Substitutions in an antibody Fv against a Campylobacter thiamin biosynthesis protein

The target is a thiamin biosynthesis protein from Campylobacter, or possibly one domain of it: MINISVNSNIVSVKENTNLRYWLEQNGYKMDFIAVEIGGEIVKKQDWDSFLLRDGLSIEIVEFVGGG

The starting heavy and light chains, each numbered sequentially, are: VH: QVQLQESGPGLVKPSETLSLTCTVSGGSSVSSRTVWGWIRQPPGKGLEWIGSIFLYVLTFYNPSLKSRVTISVDTSKNQFSLKMNSMTAADTAVYYCARVRLRLDPTTKKARLWYFDYWGQGTLVTVSS VL: QSALTQPPSVSGAPGQRVAISCTGSSAKVDIGDDLHWYQQLPRTAPKLLIYGSNNRPSGVPDRFSGSQSGTSASLVITGLQPEDEADYFCQSEIPEHPVLVFGTGTKVTVL

Predicted starting complex, target first:
């Protein structure tokens, strides 16, 4: 288990969890999010190959509709 | 003060591709955590949202135009662009670029597209042979 | 895709009150607190007039106000002035998807 920060909240995840898998398991709508790690955008095309590591700082913005 | 200026051709032939650029100045960056958008207005008619882009990577498109539209960012030139394929006479319009505000919930980090607070002056694009 | 419907035109004499409706085209359009209004003077870009249903940006006179109920909203102009002669557009976001939509537009004529 490793610890990461997601939107300033500490989250424990298994070592070598890939970013796309983690996003899906946490219910994010993949077409409506932007992901920034350590001040850099991680593009959707790179999510499958990005492995989560201890101490990463992740910012996620998810867009929703009205109503 | 944020300033937006459209540039591109005023005349496009039918079936060809429109390419417009919006230059952002006045201290704002296209890489900022804000949204940039394109809107058009056929002469004498209403406003139509074309699409928007957030953080140079996340795009939102009007479903009626989505198949023909691409919005992108050039961070090195502080610009964002509109490409619209397969132009017809019905696409003749004034094209505006604008800053789109977002409404962010500080707890959940969920965001909504909101309103347009700064607009470019607009550029007329005519589709004619 | 649902449109926001506005009357094509309204008119009034100087000093009068005019109201511009903005109505969703189906019961699924909830205008909520996300309805905005723009003023477009002749041959100029639109300018934000009201946001979040009833908030005025700095520099917008208090004779402009907004309200809404259910699937309908109104822009009200009291003390109508000659410089208020313009086109007015409402704008919202459709439910469930981040898609923006403008109203059909209303021309205000000052008699």
């Amino acid at each position: 288990m490793i610890n990461i920060s997601v939107n300033s909240n500490i989250v424990s995840v298994k070592e070598n969890t890939n970013l796309r898998y983690w996003l899906e398991q946490n219910g994010y709508k993949m077409d409506f999010i932007a992901v920034e790690i350590g001040g850099e955008i991680v593009k959707k095309q790179d999510w499958d190959s990005f492995l989560l590591r201890d101490g990463l700082s992740i910012e996620i913005v998810e867009f929703v509709g009205g109503g | 003060q944020v300033q937006l200026q459209e540039s591109g051709p005023g005349l496009v032939k039918p079936s060809e591709t429109l390419s417009l650029t919006c230059t952002v100045s006045g201290g704002s960056s296209v890489s900022s955590r804000t949204v940039w958008g394109w809107i058009r207005q056929p002469p004498g008619k209403g406003l139509e949202w074309i699409g928007s882009i957030f953080l140079y990577v996340l795009t939102f498109y009007n479903p009626s135009l989505k198949s023909r539209v691409t919005i992108s960012v050039d961070t090195s030139k502080n610009q964002f662009s509109l490409k619209m394929n397969s132009m017809t006479a019905a696409d003749t319009a004034v094209y505006y670029c604008a800053r789109v505000r977002l409404r962010l919930d500080p707890t959940t980090k969920k965001a909504r597209l909101w309103y347009f607070d700064y607009w470019g002056q607009g550029t007329l694009v005519t589709v004619s042979s | 895709q649902s449109a926001l419907t506005q009357p094509p035109s309204v008119s009034g004499a100087p000093g009068q009150r005019v109201a511009i409706s903005c109505t969703g085209s189906s019961a699924k359009v909830d205008i909520g607190d996300d309805l905005h209004w723009y003023q477009q003077l002749p041959r100029t870009a639109p300018k934000l007039l009201i946001y979040g249903s009833n908030n005025r940006p700095s520099g917008v006179p208090d004779r402009f106000s907004g309200s809404q109920s259910g699937t309908s909203a109104s822009l009200v102009i009291t003390g109508l002035q000659p410089e208020d002669e313009a086109d007015y557009f409402c704008q919202s976001e459709i439910p469930e998807h981040p898609v923006l939509v403008f109203g059909t537009g209303t021309k205000v004529t000052v008699l």

All structures and binding outcomes here come from computation, not measurement.

The first design combines heavy F54W and F60I in CDR-H2. Heavy F54 lies against target A34, V61 and F63, and heavy F60 against F63. Computed binding is essentially unchanged, so the starting Fv remains the incumbent, the best design so far. The tryptophan keeps only A34, while the isoleucine still reaches F63. New contacts nearby, including heavy V57 with target A34, may offset the losses.

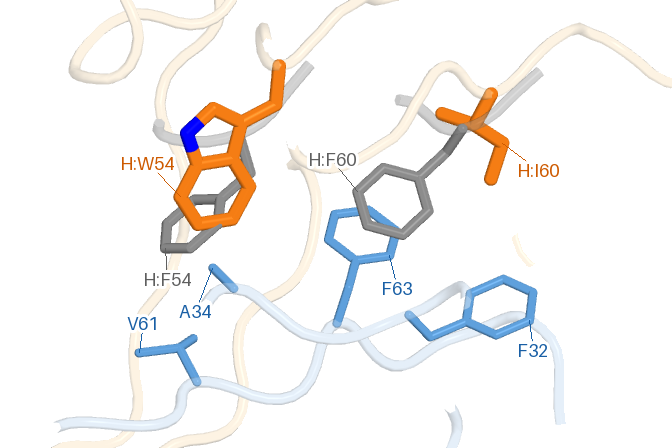
Heavy F54W and F60I near target A34, V61 and F63, with old side chains gray, new ones orange and target residues blue. Here and below, any dashes link polar atoms that lie close in one sampled model; the text follows the consensus of the predictions, so the two can differ.

Next come heavy L55I and L58I with light E93Y and E96D. Heavy L55 touches target I41, and heavy L58 touches F32, I33 and F63. Both light glutamates hydrogen-bond to the backbone of G66 in the target's glycine tail. The design comes out behind in the prediction. The isoleucines lose I41 and I33, and both bonds disappear, so either region could be responsible.

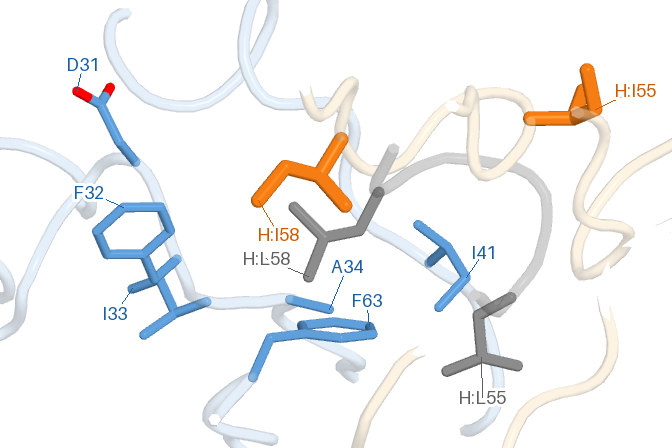
Heavy L55I and L58I near target F32, I33, I41 and F63.

Heavy T34S and R103E are tried with light E93L and H97L. Neither heavy residue has a steady target contact, whereas light E93 bonds to target G66 and light H97 grazes the tail. Computed binding goes down sharply. Leucine cannot supply the glutamate's side-chain hydrogen bond, and light I94 also loses its backbone bond to G66. A loosened tail is a plausible cause, though the heavy substitutions may contribute.

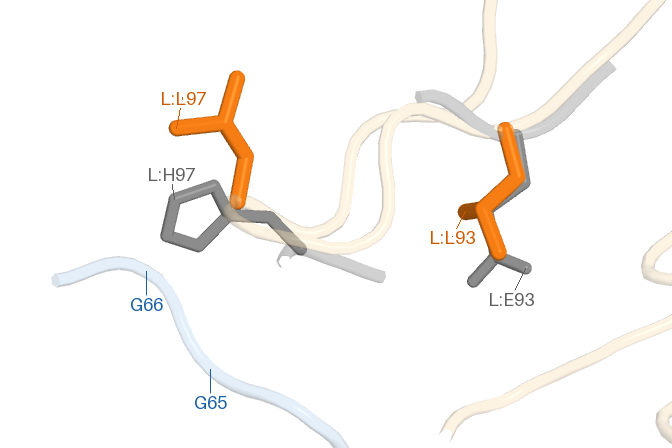
Light E93L and H97L near target G65 and G66, with the old binder overlaid on the new pose.

In CDR-H3, heavy R112P and L113A replace residues resting on target V64 and G66, and on F63, respectively. The pair is predicted to destabilize the complex greatly. No reliable binding arrangement emerges, so any explanation is tentative. Proline could distort the backbone beside heavy A111, which hydrogen-bonds to target E62 and V64, and alanine offers F63 little nonpolar surface.

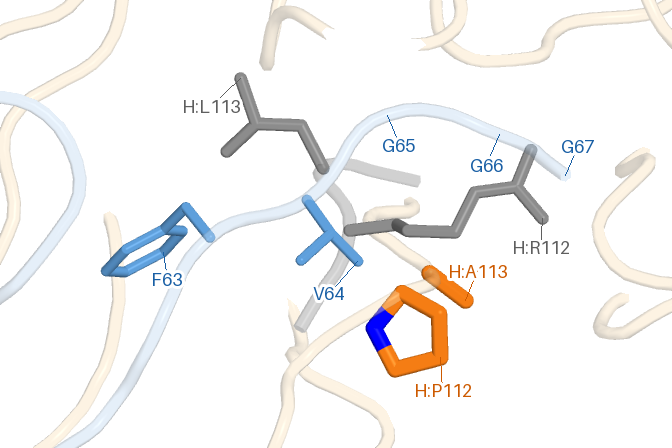
Heavy R112P and L113A beside target F63 through G67.

Another design carries heavy Y56P, L58V, F60H and A111V. Heavy Y56 touches target I41, and the other three all meet F63. It is expected to be a much weaker binder. The pose shifts and the proline only skims I41, although heavy V111 keeps the backbone bonds. Valine's extra bulk or proline's rigidity may move the loops, but the effects cannot be separated.

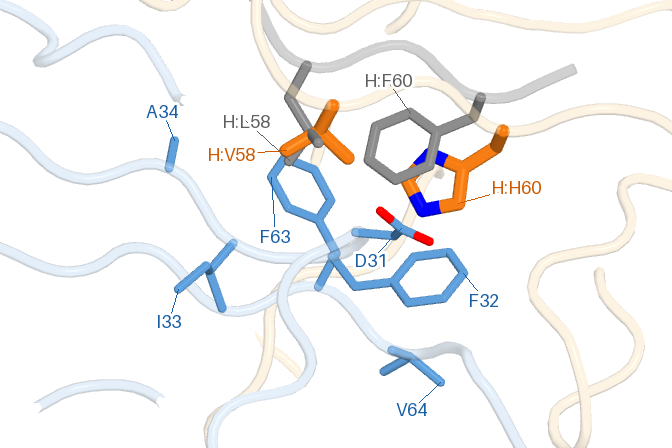
Heavy L58V and F60H near target F32, I33, A34 and F63.

On its own, heavy L58S removes the leucine lying against target F32, I33 and F63. The prediction comes out about level. Serine hydrogen-bonds to the backbone of target D31, and heavy Y56 gains a backbone bond to target K44. Polar contacts apparently can compensate for this leucine's packing.

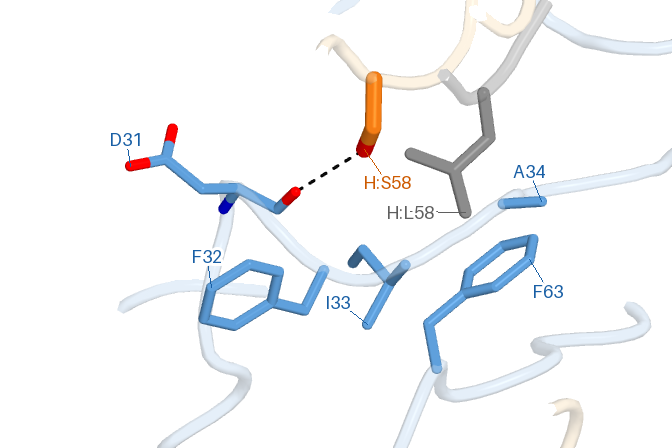
Heavy L58S near target D31, F32, I33 and F63.

Heavy F54G strips away the ring that covers target A34, V61 and F63. Computed binding goes down. Glycine makes no steady contact, and heavy V35 and L55 lose target F63 and I41. Since the tryptophan design held level, this position probably benefits from a bulky side chain covering nonpolar surface.

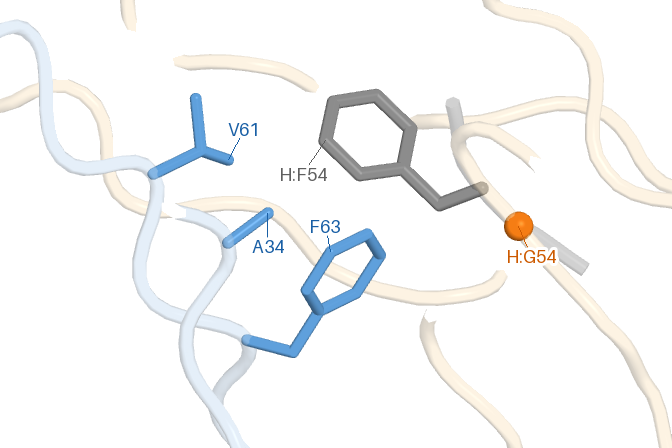
Heavy F54G near target A34, V61 and F63.

Heavy P106E is paired with light H97I. The proline has no steady contact, and the histidine only brushes target G65 and G66. This design comes out ahead in the prediction and becomes the incumbent, carrying both substitutions forward. The glutamate stays clear of the target and the isoleucine still brushes the tail, so the contacts do not explain the gain.

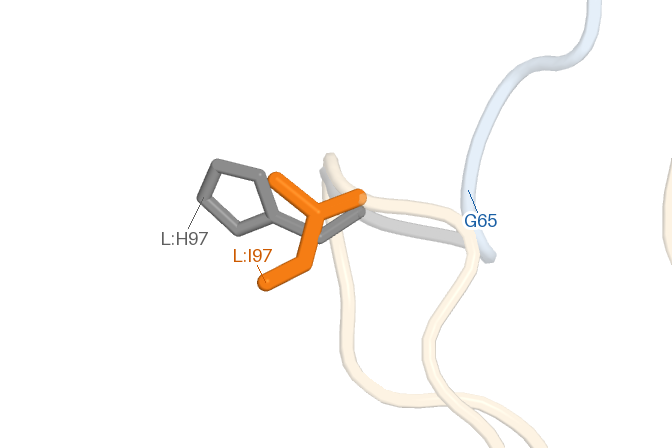
Light H97I beside target G65.

On that background come heavy F54M, L55T and L58P with light P98I. The heavy residues cover the target's nonpolar face, including A34, I41 and F63, while light P98 meets F32, F63 and V64. The result is expected to be a weaker binder. Light I98 keeps those partners, but the methionine retains only F63, the threonine scarcely reaches I41, and the proline meets D31 instead. Thinner coverage by CDR-H2 is the likely cost.

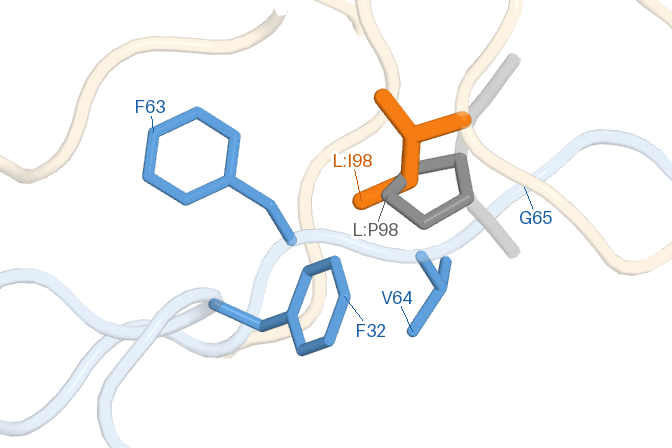
Light P98I near target F32, F63, V64 and G65.

Heavy T107R and R112E are combined with light P95K and E96S. Heavy T107 has no steady contact, and heavy R112 leans on target V64. Light P95 grazes target G66, to which light E96 bonds backbone to backbone. Together they are predicted to stabilize the complex, and all four enter the incumbent. The serine preserves the backbone bond, while the other new residues touch little or nothing. The unchanged heavy K109 gains a salt bridge to target E59, which may help, but no single substitution can be credited.

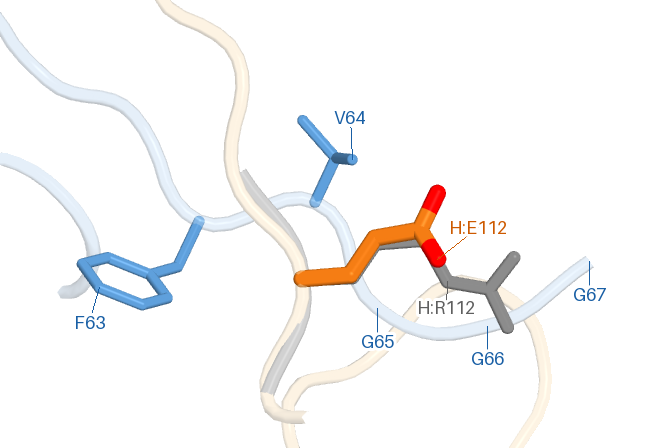
Heavy R112E beside target F63 through G67.

Heavy Y56Q and K109R follow. The tyrosine rests on target I41, and the lysine touches N7, pairs with E59 and bonds through its backbone to E62. Computed binding holds about steady, leaving the incumbent in place. Arginine, also positively charged, reproduces the lysine's contacts. Glutamine makes only faint contact with I41, suggesting that the tyrosine ring is dispensable.

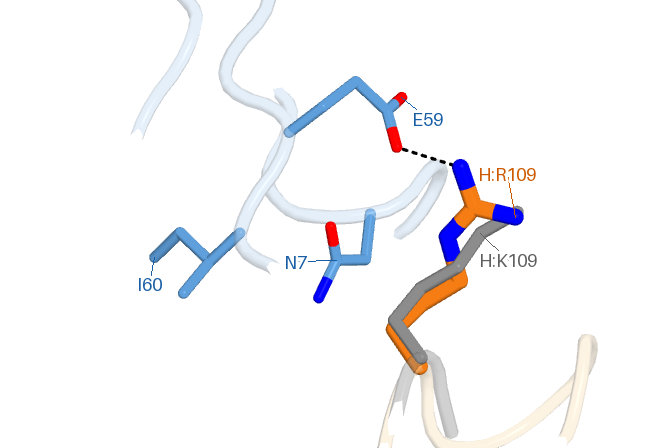
Heavy K109R near target N7, E59 and I60.

Heavy L113I and light P98L alter two neighbors of target F63, the proline also touching F32. The design falls behind in the prediction. Both keep their partners, and the leucine adds target V64 and G65, but light I94 and S96 lose their backbone bonds to G66. Proline may hold CDR-L3 in a shape that suits the tail, though the heavy substitution could also matter.

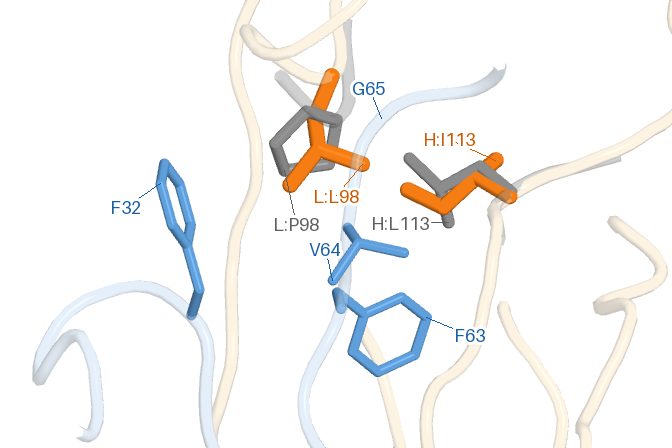
Light P98L and heavy L113I near target F32, F63, V64 and G65.

Heavy K109G removes the side chain that touches target N7 and forms the salt bridge with E59. Computed binding goes up, and glycine joins the incumbent. The bond to target E62 survives, and new backbone hydrogen bonds run from heavy R107 to target N9, heavy T108 to N7, and light S96 to K29. Glycine's small size and flexibility probably let the loop settle closer, outweighing the lost charge pair.

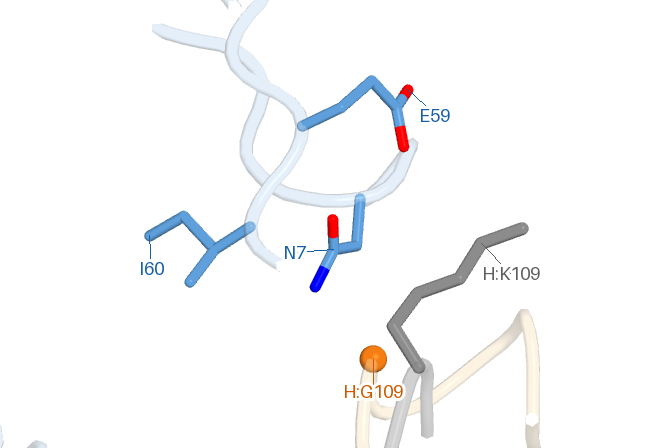
Heavy K109G near target N7, E59 and I60.

Heavy S32R changes a CDR-H1 residue with no steady target contact. The prediction shows no real difference, and the serine stays. Arginine finds no partner either, which presumably leaves its charge with little to contribute.

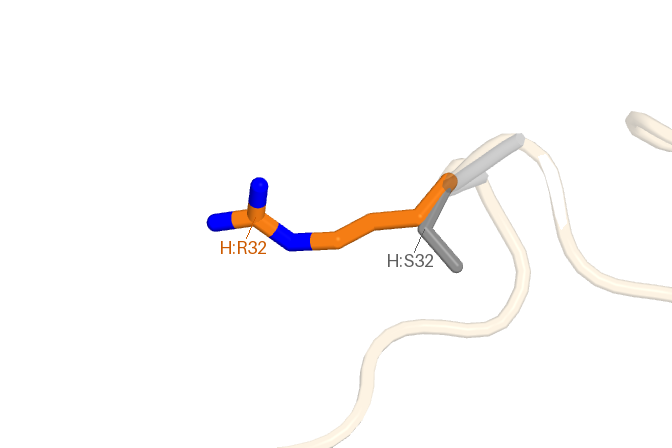
Heavy S32R, with no target residue close enough to draw.

Heavy Y56N and G109D are tried with light K95R and S96D. Heavy Y56 touches target I41 and heavy G109 bonds to E62; light K95 skims G66, and light S96 bonds to K29 and G66. This is expected to be a far weaker binder. The bonds to E62 and K29 vanish, as do those from heavy R107 and T108, and the asparagine leaves I41. Aspartate at heavy 109 may be repelled by target E59 and E62, which would fit the tolerance of lysine and arginine there, but it is not tested alone.

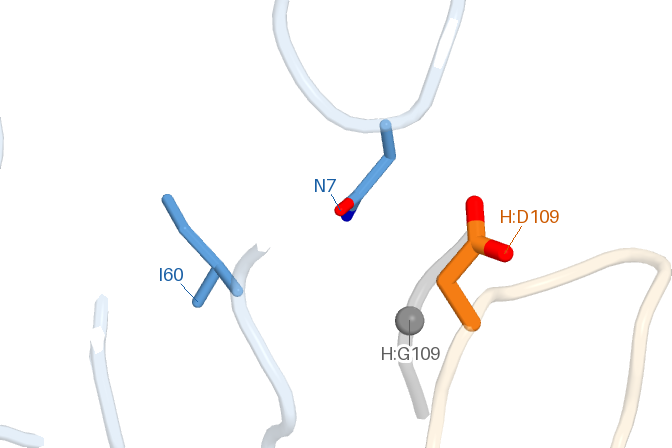
Heavy G109D near target N7 and I60.

Heavy Y56I, L58I and L113V come with light I94V. The old residues meet target I41, the F32 and I33 patch, F63 and G66, respectively. The combination is predicted to destabilize the complex severely. Heavy I56 loses I41, while the other new residues keep their partners. Light E93 and S96 lose their bonds to G66, so a disturbed hold on the tail may again be involved.

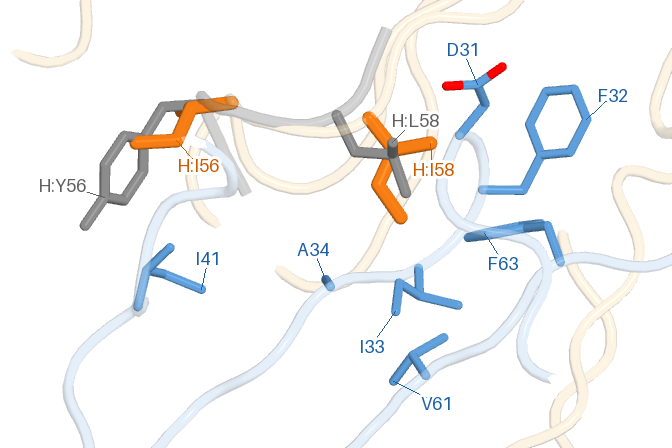
Heavy L58I and Y56I near target F32, I33, I41 and F63.

The best design overall carries heavy P106E, T107R, K109G and R112E with light P95K, E96S and H97I, and it comes out far ahead of the start in the prediction: VH: QVQLQESGPGLVKPSETLSLTCTVSGGSSVSSRTVWGWIRQPPGKGLEWIGSIFLYVLTFYNPSLKSRVTISVDTSKNQFSLKMNSMTAADTAVYYCARVRLRLDERTGKAELWYFDYWGQGTLVTVSS VL: QSALTQPPSVSGAPGQRVAISCTGSSAKVDIGDDLHWYQQLPRTAPKLLIYGSNNRPSGVPDRFSGSQSGTSASLVITGLQPEDEADYFCQSEIKSIPVLVFGTGTKVTVL

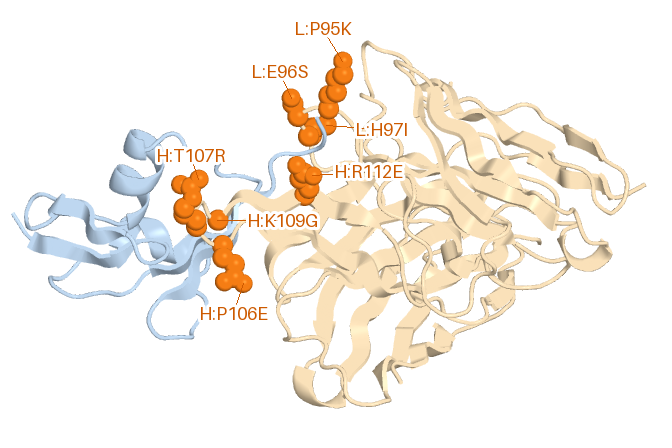
The final complex, with the target pale blue, the binder pale orange and side chains that differ from the start as orange spheres.

Against this target, the predictions favor nonpolar cover around F63, supplied by heavy F54, F60, L102 and L113 and light P98. A large aromatic suits heavy 54, while heavy 56 and 58 can accept certain polar residues. Heavy R33 retains a salt bridge to target E36, though its value is untested.

They also favor backbone hydrogen bonds: heavy 107 to 111 along target N7, N9, E62 and V64, best with glycine at heavy 109, and light I94 and S96 with target G66, supported by the light E93 side chain. The main things to avoid are glycine at heavy 54 and changes that loosen the glycine tail. On the weaker evidence of combined substitutions, the predictions also disfavor aspartate at heavy 109 or light 96, new prolines at heavy 56, 58 or 112, and replacing heavy L113 or light P98.